Sequential changes to a 92-residue minibinder against a Xenorhabdus bovienii oxidoreductase

The target is an SDR family NAD(P)-dependent oxidoreductase from Xenorhabdus bovienii; the sequence used here may be one domain of it. Structures and binding outcomes alike are computed estimates drawn from predicted interfaces, and none has been measured.

Target sequence: MNINLKGKIALVTGSTAGIGLAIAQGMHKAGASVILNGRSEERLIQAVNKFDCLDRVFTVAADVGTKEGCELIDKNFPDIDILVNNAGIFSPKPIFEISDDEWLNYFNINVLSGIRLARSYIPLMIGKRWGRVVLSVIASSYIINCFYCIYFEYI

Starting binder sequence: GKLTQEEYADEAGRYSFVLMVPDKDDDKEISPEELKKLKALVREYFRLRMLAIFAEKDGDEARAEELMKKLVETLLEMLNQPAPKEPVFANN

A model of the two together, with the target as the first chain:
Amino acid sequence: MNINLKGKIALVTGSTAGIGLAIAQGMHKAGASVILNGRSEERLIQAVNKFDCLDRVFTVAADVGTKEGCELIDKNFPDIDILVNNAGIFSPKPIFEISDDEWLNYFNINVLSGIRLARSYIPLMIGKRWGRVVLSVIASSYIINCFYCIYFEYI
Amino acid sequence: GKLTQEEYADEAGRYSFVLMVPDKDDDKEISPEELKKLKALVREYFRLRMLAIFAEKDGDEARAEELMKKLVETLLEMLNQPAPKEPVFANN
Repeated sequence: MNINLKGKIALVTGSTAGIGLAIAQGMHKAGASVILNGRSEERLIQAVNKFDCLDRVFTVAADVGTKEGCELIDKNFPDIDILVNNAGIFSPKPIFEISDDEWLNYFNINVLSGIRLARSYIPLMIGKRWGRVVLSVIASSYIINCFYCIYFEYI
Repeated sequence: GKLTQEEYADEAGRYSFVLMVPDKDDDKEISPEELKKLKALVREYFRLRMLAIFAEKDGDEARAEELMKKLVETLLEMLNQPAPKEPVFANN
């Protein structure tokens, strides 16, 4: 099957390397314009250099774990067709070792980032009657893992 | 008892969703079979993504690369599906 994303604009959060970069490259090869995101301008430049051609490749240096970072993205790219919420951290460890601040940080980066961006873009997608938003409801695997650890520790 | 990486990945796939806004020219109602396929693709994308995260953390670059190719293919197929009227939750 030959997937065609020509004319679509895709934002992939956390896309300077690894999974996010692979997704952006795949979408670009399928014809999309892709917006790469990361906190480091240097890493964004390095990521751009890994594309076969540079047309339809854009970048935005922003921390999606913050309200300000998400607002910067929206300001620079006010209209997109596809949002792939890929940015996140994953550091599984026993629940007894996870501080409240670590939980809030995981929530901000893994969950709230996608929610903030989706709130900005979904109304526009509805108005033009086309859109795709790919979100993990979480970090739910992370939370579930923590609860499974508690369950087995206390039975 | 601890969950294996595969069990964690399966759980991650189950608690994920995609929102699709229908094409303005696509009045076709998604069939039950198409919806089932879409749910399976959503579940598989997030499952593969979690396995790729594990492979990266384990330093298994060959497995991580293989998983990334599969998850990208799954994502592209998912994005090409007919859009349902409601968000798609992989759990079901």

The starting binder sits on the target through one short strand and two helices. Its strand, Leu19 to Val21, runs along the target strand containing Gly131 to Val133, joined by backbone hydrogen bonds. Helix 2 places Tyr45 and Phe46 near target Val134, Arg49 at target Asn86, and Met50, Ile53, Phe54 and Lys57 around target Phe90. Helix 3 lays Met68, Leu71, Val72, Leu75 and Leu76 over a greasy patch formed by target Ile19, Ala22, Ile23 and Met27. Each trial below alters the best design so far, called the current lead.

Trial 1 changes helix 2. Here's what Phe46→Tyr is predicted to do to this binder: it raises affinity. Phe46 rests on target Val134, Leu135 and Ser136. Tyr46 keeps only the Leu135 contact, but its side chain adds a hydrogen bond to the backbone there. A likely reason is that the hydroxyl satisfies a polar backbone group while the ring stays in place. The Tyr46 design becomes the current lead.

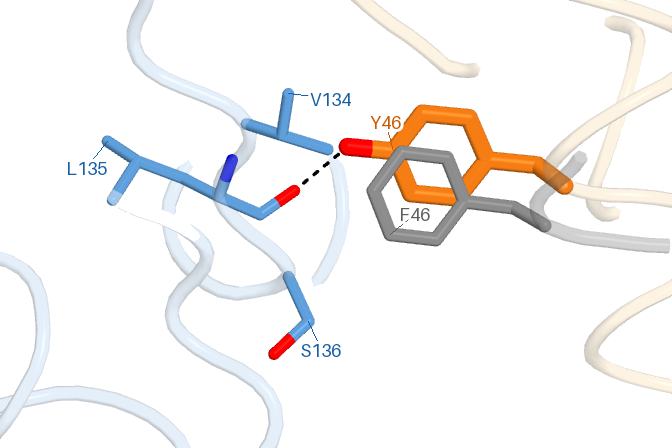
Close-up of Phe46→Tyr, with the old side chain in gray, the new one in orange and target residues Val134, Leu135 and Ser136 in blue. Dashes in these pictures mark polar contacts in a single prediction; some don't hold up in repeat predictions, and the text doesn't count them.

Trial 2 pairs a helix 2 change with one in the C-terminal loop. With Phe54→Ile and Ala83→Asp, the predicted affinity of the binder for the target falls. Phe54 stacks against target Phe90, and Ile54 hardly reaches it. Asp83 gains a salt bridge with target Arg132, where Ala83 had little contact. The loss of an aromatic contact may outweigh the new charge pair, though the two changes are not separated. The current lead stays.

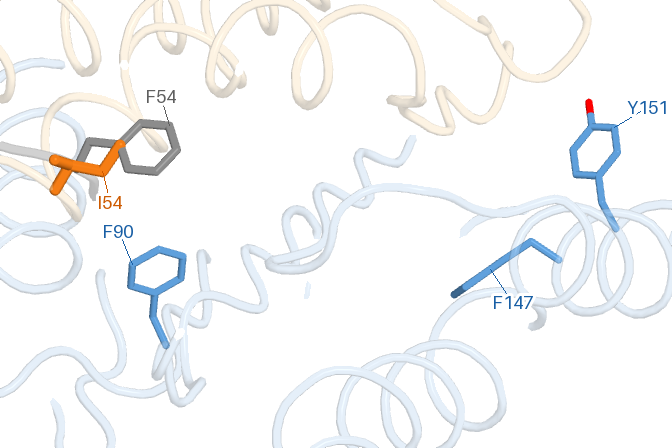
Close-up of Phe54→Ile, with target residues Phe90, Phe147 and Tyr151.

Trial 3 alters the loop after the strand and the middle of helix 2. In terms of binding the target, Asp23→Phe with Arg49→Ser presumably makes the binder inferior to the current lead. Asp23 holds a salt bridge with target Arg132 and a hydrogen bond to target Trp130; Phe23 keeps only contact with Trp130. Arg49 hydrogen-bonds to target Asn86, and Ser49 does not. Lost polar bonds at both sites probably contribute, but the binder also settles differently, so neither change can be blamed alone. The lead is unchanged.

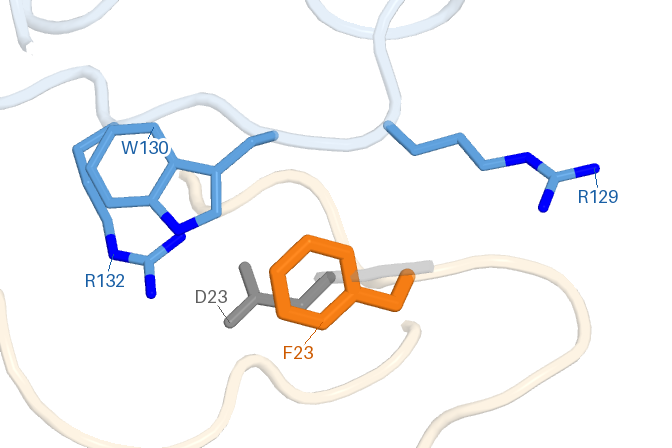
Close-up of Asp23→Phe, with target residues Arg129, Trp130 and Arg132.

Trial 4 combines Tyr15→Asp in helix 1 with Tyr46→Phe, which restores the original residue in helix 2. Here's what the pair is predicted to do to this binder: it keeps affinity about unchanged. Phe46 gives up the hydrogen bond to Leu135 and regains contact with target Val134 and Ser136. Asp15 leaves target Tyr142 and hydrogen-bonds to the backbone of Ser140. The new polar bond at position 15 may offset the one lost at 46, but the pair cannot show this. The current lead keeps both tyrosines.

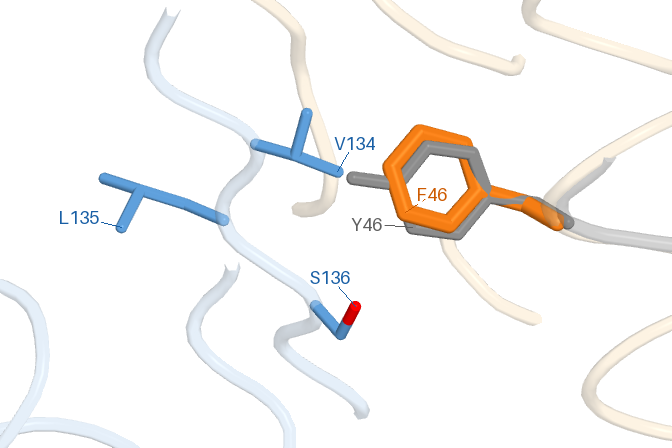
Close-up of Tyr46→Phe, with target residues Val134, Leu135 and Ser136.

Trial 5 changes the loop before the strand and the end of helix 3. With Phe17→Met and Met78→Tyr, the predicted affinity stays about where it was. Phe17 touches target Ala139, while Met17 touches neighboring Ile138. Met78 lies on target Val134, a contact Tyr78 mostly loses. The binder shifts slightly on the target, and one hydrophobic side chain replacing another at position 17 may be tolerated. The lead is not replaced.

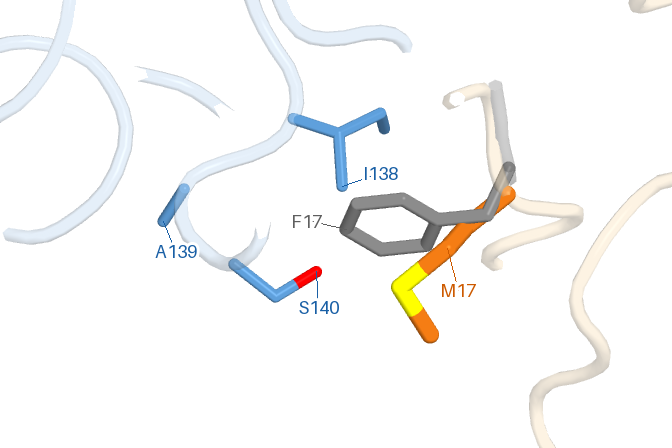
Close-up of Phe17→Met, with target residues Ile138, Ala139 and Ser140.

Trial 6 tests Glu56→Asp in helix 2 and Asn80→Val at the end of helix 3. In terms of binding the target, this pair presumably leaves the binder on par with the current lead. Glu56 has only loose contact with target Gly18 and Ile19, and Asp56 has none that lasts. Residue 80 rests on target Ile3 as either Asn or Val. With so little contact altered, a small effect is unsurprising. Neither change is carried forward.

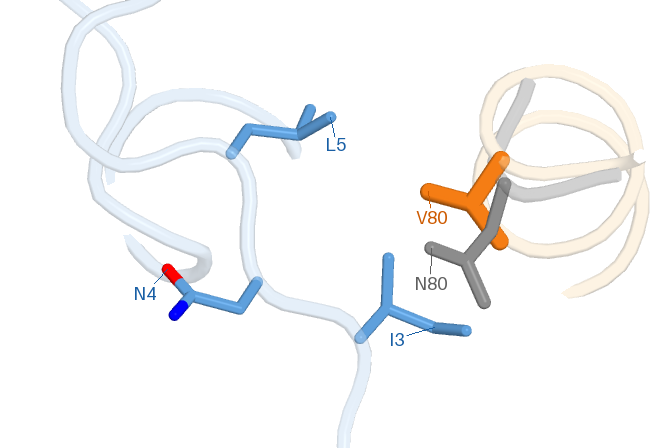
Close-up of Asn80→Val, with target residues Ile3, Asn4 and Leu5.

Trial 7 makes a single change in the binder's strand. Here's what Val21→Ile is predicted to do to this binder: it keeps affinity about unchanged. Val21 lies over target Met125, Ile126, Arg129, Trp130 and Gly131, with backbone hydrogen bonds to Gly131 and Arg132. Ile21 keeps every one of these. The two side chains are alike in shape and greasiness, which probably explains the tie. The lead retains Val21.

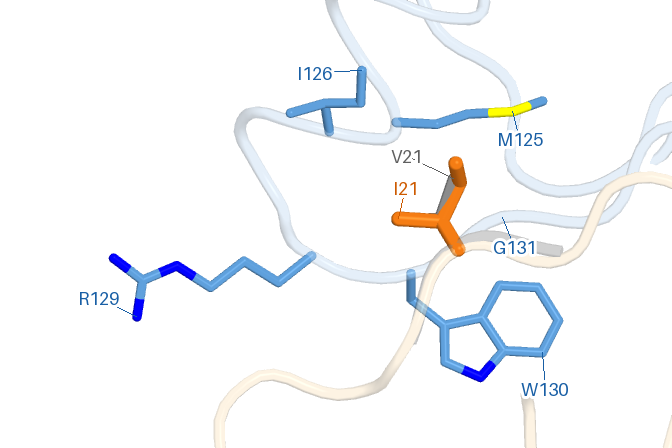
Close-up of Val21→Ile, with target residues Met125, Ile126, Arg129, Trp130 and Gly131.

Trial 8 joins that strand change to one in helix 1. With Tyr15→Arg and Val21→Ile, the predicted affinity of the binder for the target rises. Arg15 moves from target Tyr142 to Ile138. Ile21 keeps its hydrophobic contacts and the Gly131 backbone bond but loses the Arg132 one, while Leu19 gains target Ile122 and Tyr151. Since Val21→Ile alone made little difference, Arg15 or its combination with Ile21 is the likelier source, although the contacts do not show why. This design becomes the current lead.

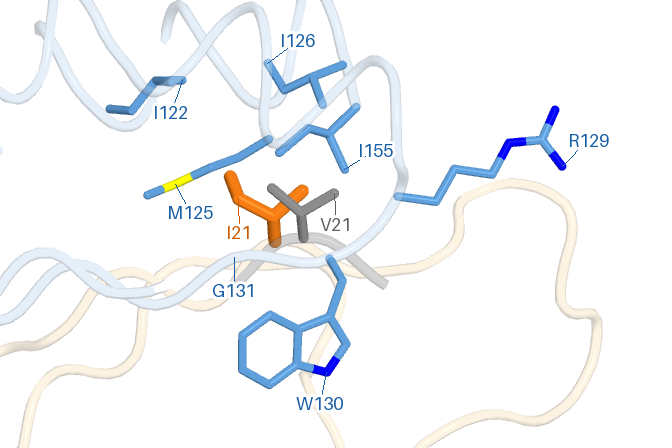
Close-up of Val21→Ile beside target residues Ile122, Met125, Ile126, Arg129, Trp130, Gly131 and Ile155.

Trial 9 changes the middle of the strand. In terms of binding the target, Met20→Val presumably makes the binder inferior to the current lead. Both side chains lie against target Arg132, but the Met20 backbone also hydrogen-bonds to target Tyr151, and that bond disappears with Val20. Leu19 loses Tyr151 and Phe17 loses target Phe147. The shorter side chain may hold this edge less firmly. Met20 stays in the lead.

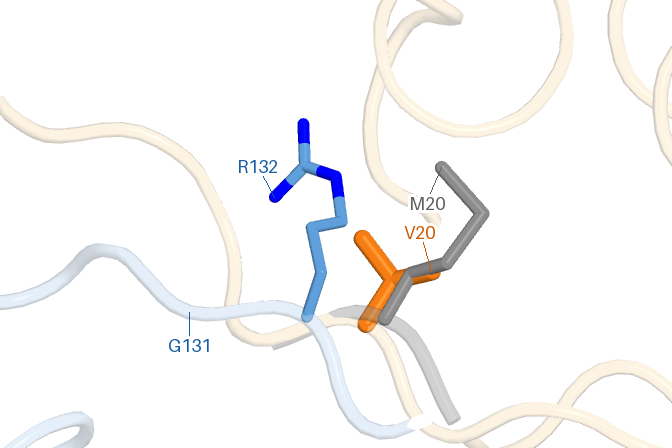
Close-up of Met20→Val, with target residues Gly131 and Arg132.

Trial 10 swaps two aromatic residues in loops. Here's what Phe17→Val with Phe89→Met is predicted to do to this binder: it lowers affinity. Phe17 touches target Ala139 and Phe147; Val17 touches Ile144 instead. Phe89 covers target Ile144 and Tyr148, and Met89 keeps only Ile144. Losing two aromatic rings beside target aromatics is a plausible cause, but the pair does not reveal which matters more. The lead keeps both phenylalanines.

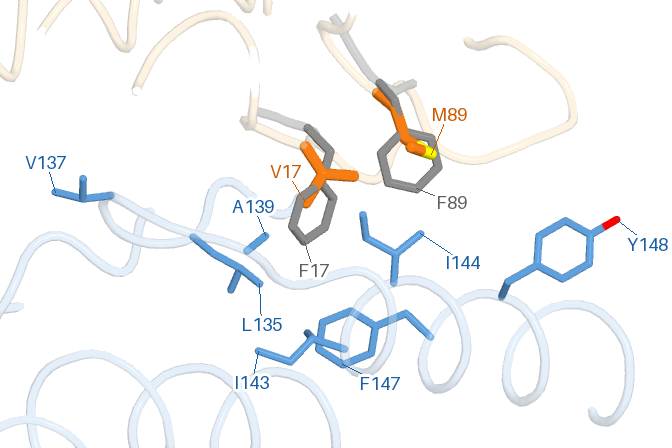
Close-up of Phe17→Val and Phe89→Met, with target residues Leu135, Val137, Ala139, Ile143, Ile144, Phe147 and Tyr148.

Trial 11 trims helix 3 and alters the C-terminal loop. With Leu79→Ala and Glu86→Met, the predicted affinity stays about where it was. Leu79 fills space against target Ile82 and Arg132; Ala79 loses that contact but keeps its backbone hydrogen bond to Arg132. Met86 gains target Tyr148, where Glu86 had only slight contact with Tyr151. The new hydrophobic contact may compensate for the lost one, a point the pair leaves open. The lead stands.

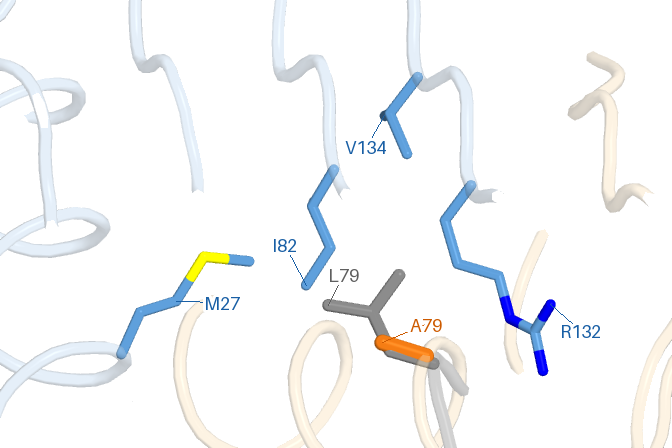
Close-up of Leu79→Ala, with target residues Met27, Ile82, Arg132 and Val134.

Trial 12 returns to the strand. In terms of binding the target, Ile21→Thr presumably makes the binder inferior to the current lead. Thr21 still reaches target Met125 and Ile126 and adds a side-chain hydrogen bond to the Gly131 backbone, but it loses contact with Trp130. Leu19 also loses Ile122 and Tyr151. A polar side chain probably suits this greasy pocket less well. Ile21 remains.

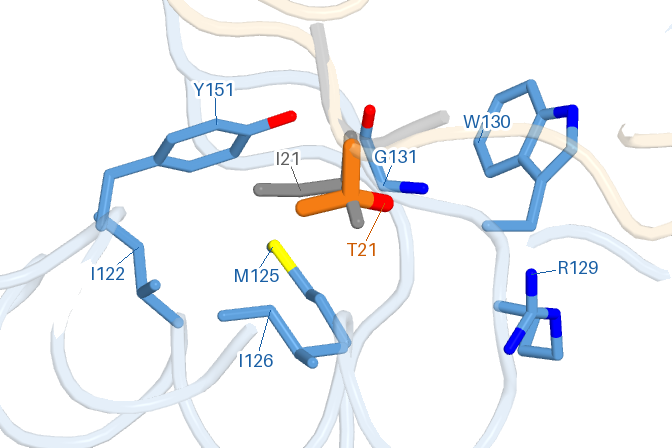
Close-up of Ile21→Thr, with target residues Ile122, Met125, Ile126, Arg129, Trp130, Gly131 and Tyr151.

Trial 13 lengthens an acid in the loop after the strand. Here's what Asp25→Glu is predicted to do to this binder: it keeps affinity about unchanged. Asp25 forms a salt bridge with target Arg129; Glu25 stays against Arg129 without forming it. The retained negative charge near an arginine may be enough. The lead keeps Asp25.

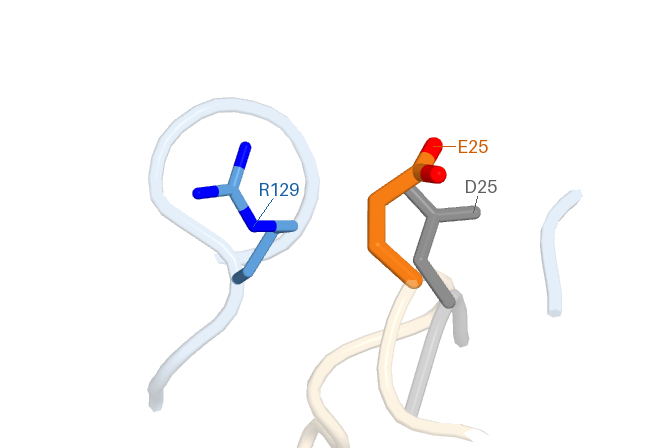
Close-up of Asp25→Glu, with target residue Arg129.

Trial 14 places a large aromatic in the strand. With Ile21→Tyr, the predicted affinity of the binder for the target falls. Tyr21 keeps all of Ile21's contacts and adds target Ile122 and a backbone hydrogen bond to Arg132. Yet Leu19 loses Ile122 and Tyr151, and Phe17 loses Phe147. The bulkier ring may displace its neighbors. Ile21 again stays in the lead.

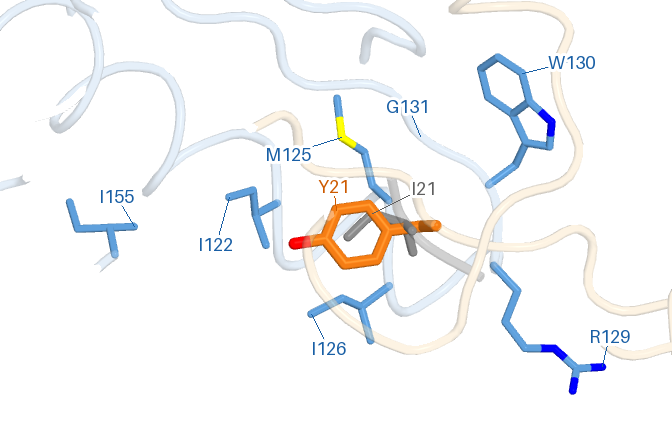
Close-up of Ile21→Tyr, with target residues Ile122, Met125, Ile126, Arg129, Trp130, Gly131 and Ile155.

Trial 15 changes helix 2 and the loop after helix 3. In terms of binding the target, Tyr45→Lys with Gln81→Asp presumably makes the binder far inferior to the current lead. Tyr45 covers target Ile23 and Val134, whereas Lys45 has only faint contact with Val134. Asp81 exchanges a backbone hydrogen bond to Arg132 for a salt bridge with it. A charged chain in place of an aromatic one on a greasy surface is a likely cause, though the binder also moves and the changes are not separated. The lead is kept.

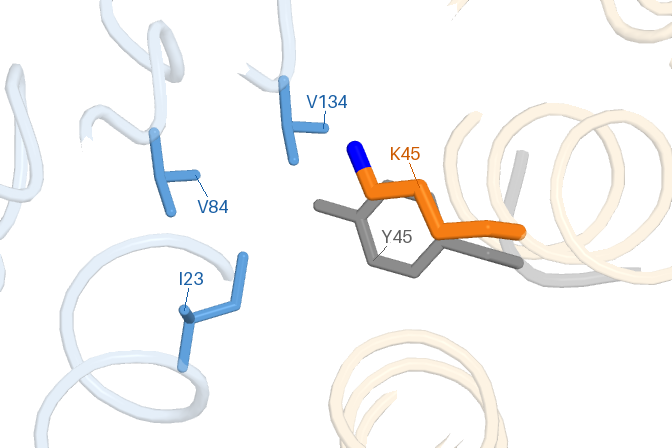
Close-up of Tyr45→Lys, with target residues Ile23, Val84 and Val134.

Trial 16 revisits position 25 and shortens an acid in helix 3. Here's what Asp25→His with Glu77→Asp is predicted to do to this binder: it keeps affinity about unchanged. His25 replaces the salt bridge to target Arg129 with a hydrogen bond. Asp77 loses Glu77's contact with target Met1. A polar partner for Arg129 may suffice here, though the pair leaves each effect uncertain. Neither change is adopted.

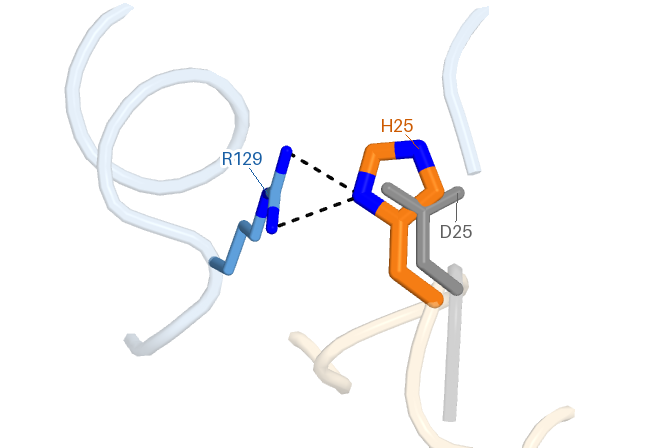
Close-up of Asp25→His, with target residue Arg129.

Trial 17 puts a charge into helix 3. With Leu79→Arg, the predicted affinity of the binder for the target falls sharply. Leu79 lies on target Ile82 and Arg132. Arg79 reaches target Leu5 and Trp130 instead, close to the positive charges of Lys8 and Arg132, and the backbone hydrogen bond to Arg132 is lost. Repulsion between like charges is the probable reason. The lead keeps Leu79.

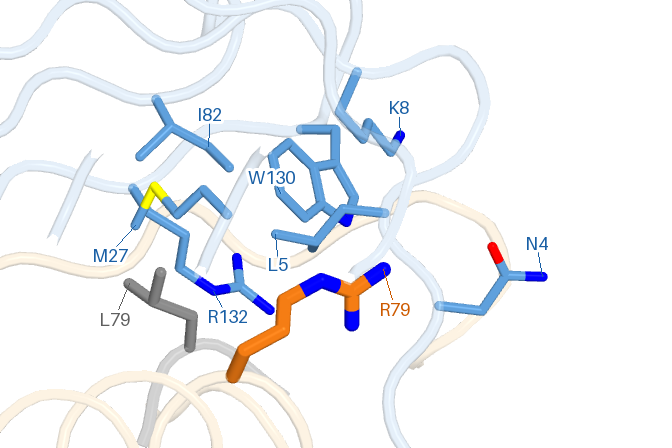
Close-up of Leu79→Arg, with target residues Asn4, Leu5, Lys8, Met27, Ile82, Trp130 and Arg132.

The overall best is therefore the design from trial 8, which carries Arg15, Ile21 and Tyr46 and is predicted to bind far better than the starting binder.

Best binder sequence: GKLTQEEYADEAGRRSFVLMIPDKDDDKEISPEELKKLKALVREYYRLRMLAIFAEKDGDEARAEELMKKLVETLLEMLNQPAPKEPVFANN

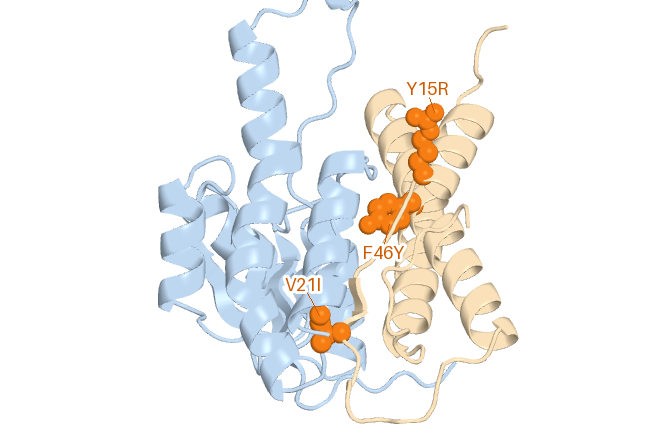
The whole complex, with the target in pale blue, the binder in pale orange and the side chains that differ from the start as orange spheres.

Taken together, the predictions favor a binder that matches this target's greasy center and respects its positively charged rim. Position 21 wants a medium-sized hydrophobic side chain: Val and Ile are about equal, while Thr and Tyr both do worse. Met20 is better left alone than cut to Val. Position 79 should not carry a positive charge beside target Lys8 and Arg132; Ala appears tolerated there, though it was tested alongside another change. Position 46 favors Tyr over Phe when changed alone, but the later paired reversal costs little, so that preference is modest. Arg15 is promising, with the caution that it was tried only together with Ile21.

Other lessons rest on paired changes and are less certain. Tyr45 and Phe54 look worth keeping as aromatics over target Ile23, Val134 and Phe90. At position 17, Phe or Met seems safer than Val. Asp23 and Arg49 appear useful for their polar bonds to the target. Near target Arg129, position 25 is forgiving, accepting Asp, Glu and perhaps His. An added salt bridge with target Arg132 is no guarantee of a gain: both pairs that introduce one, through Asp83 or Asp81, are predicted to do worse when an aromatic contact is lost at the same time.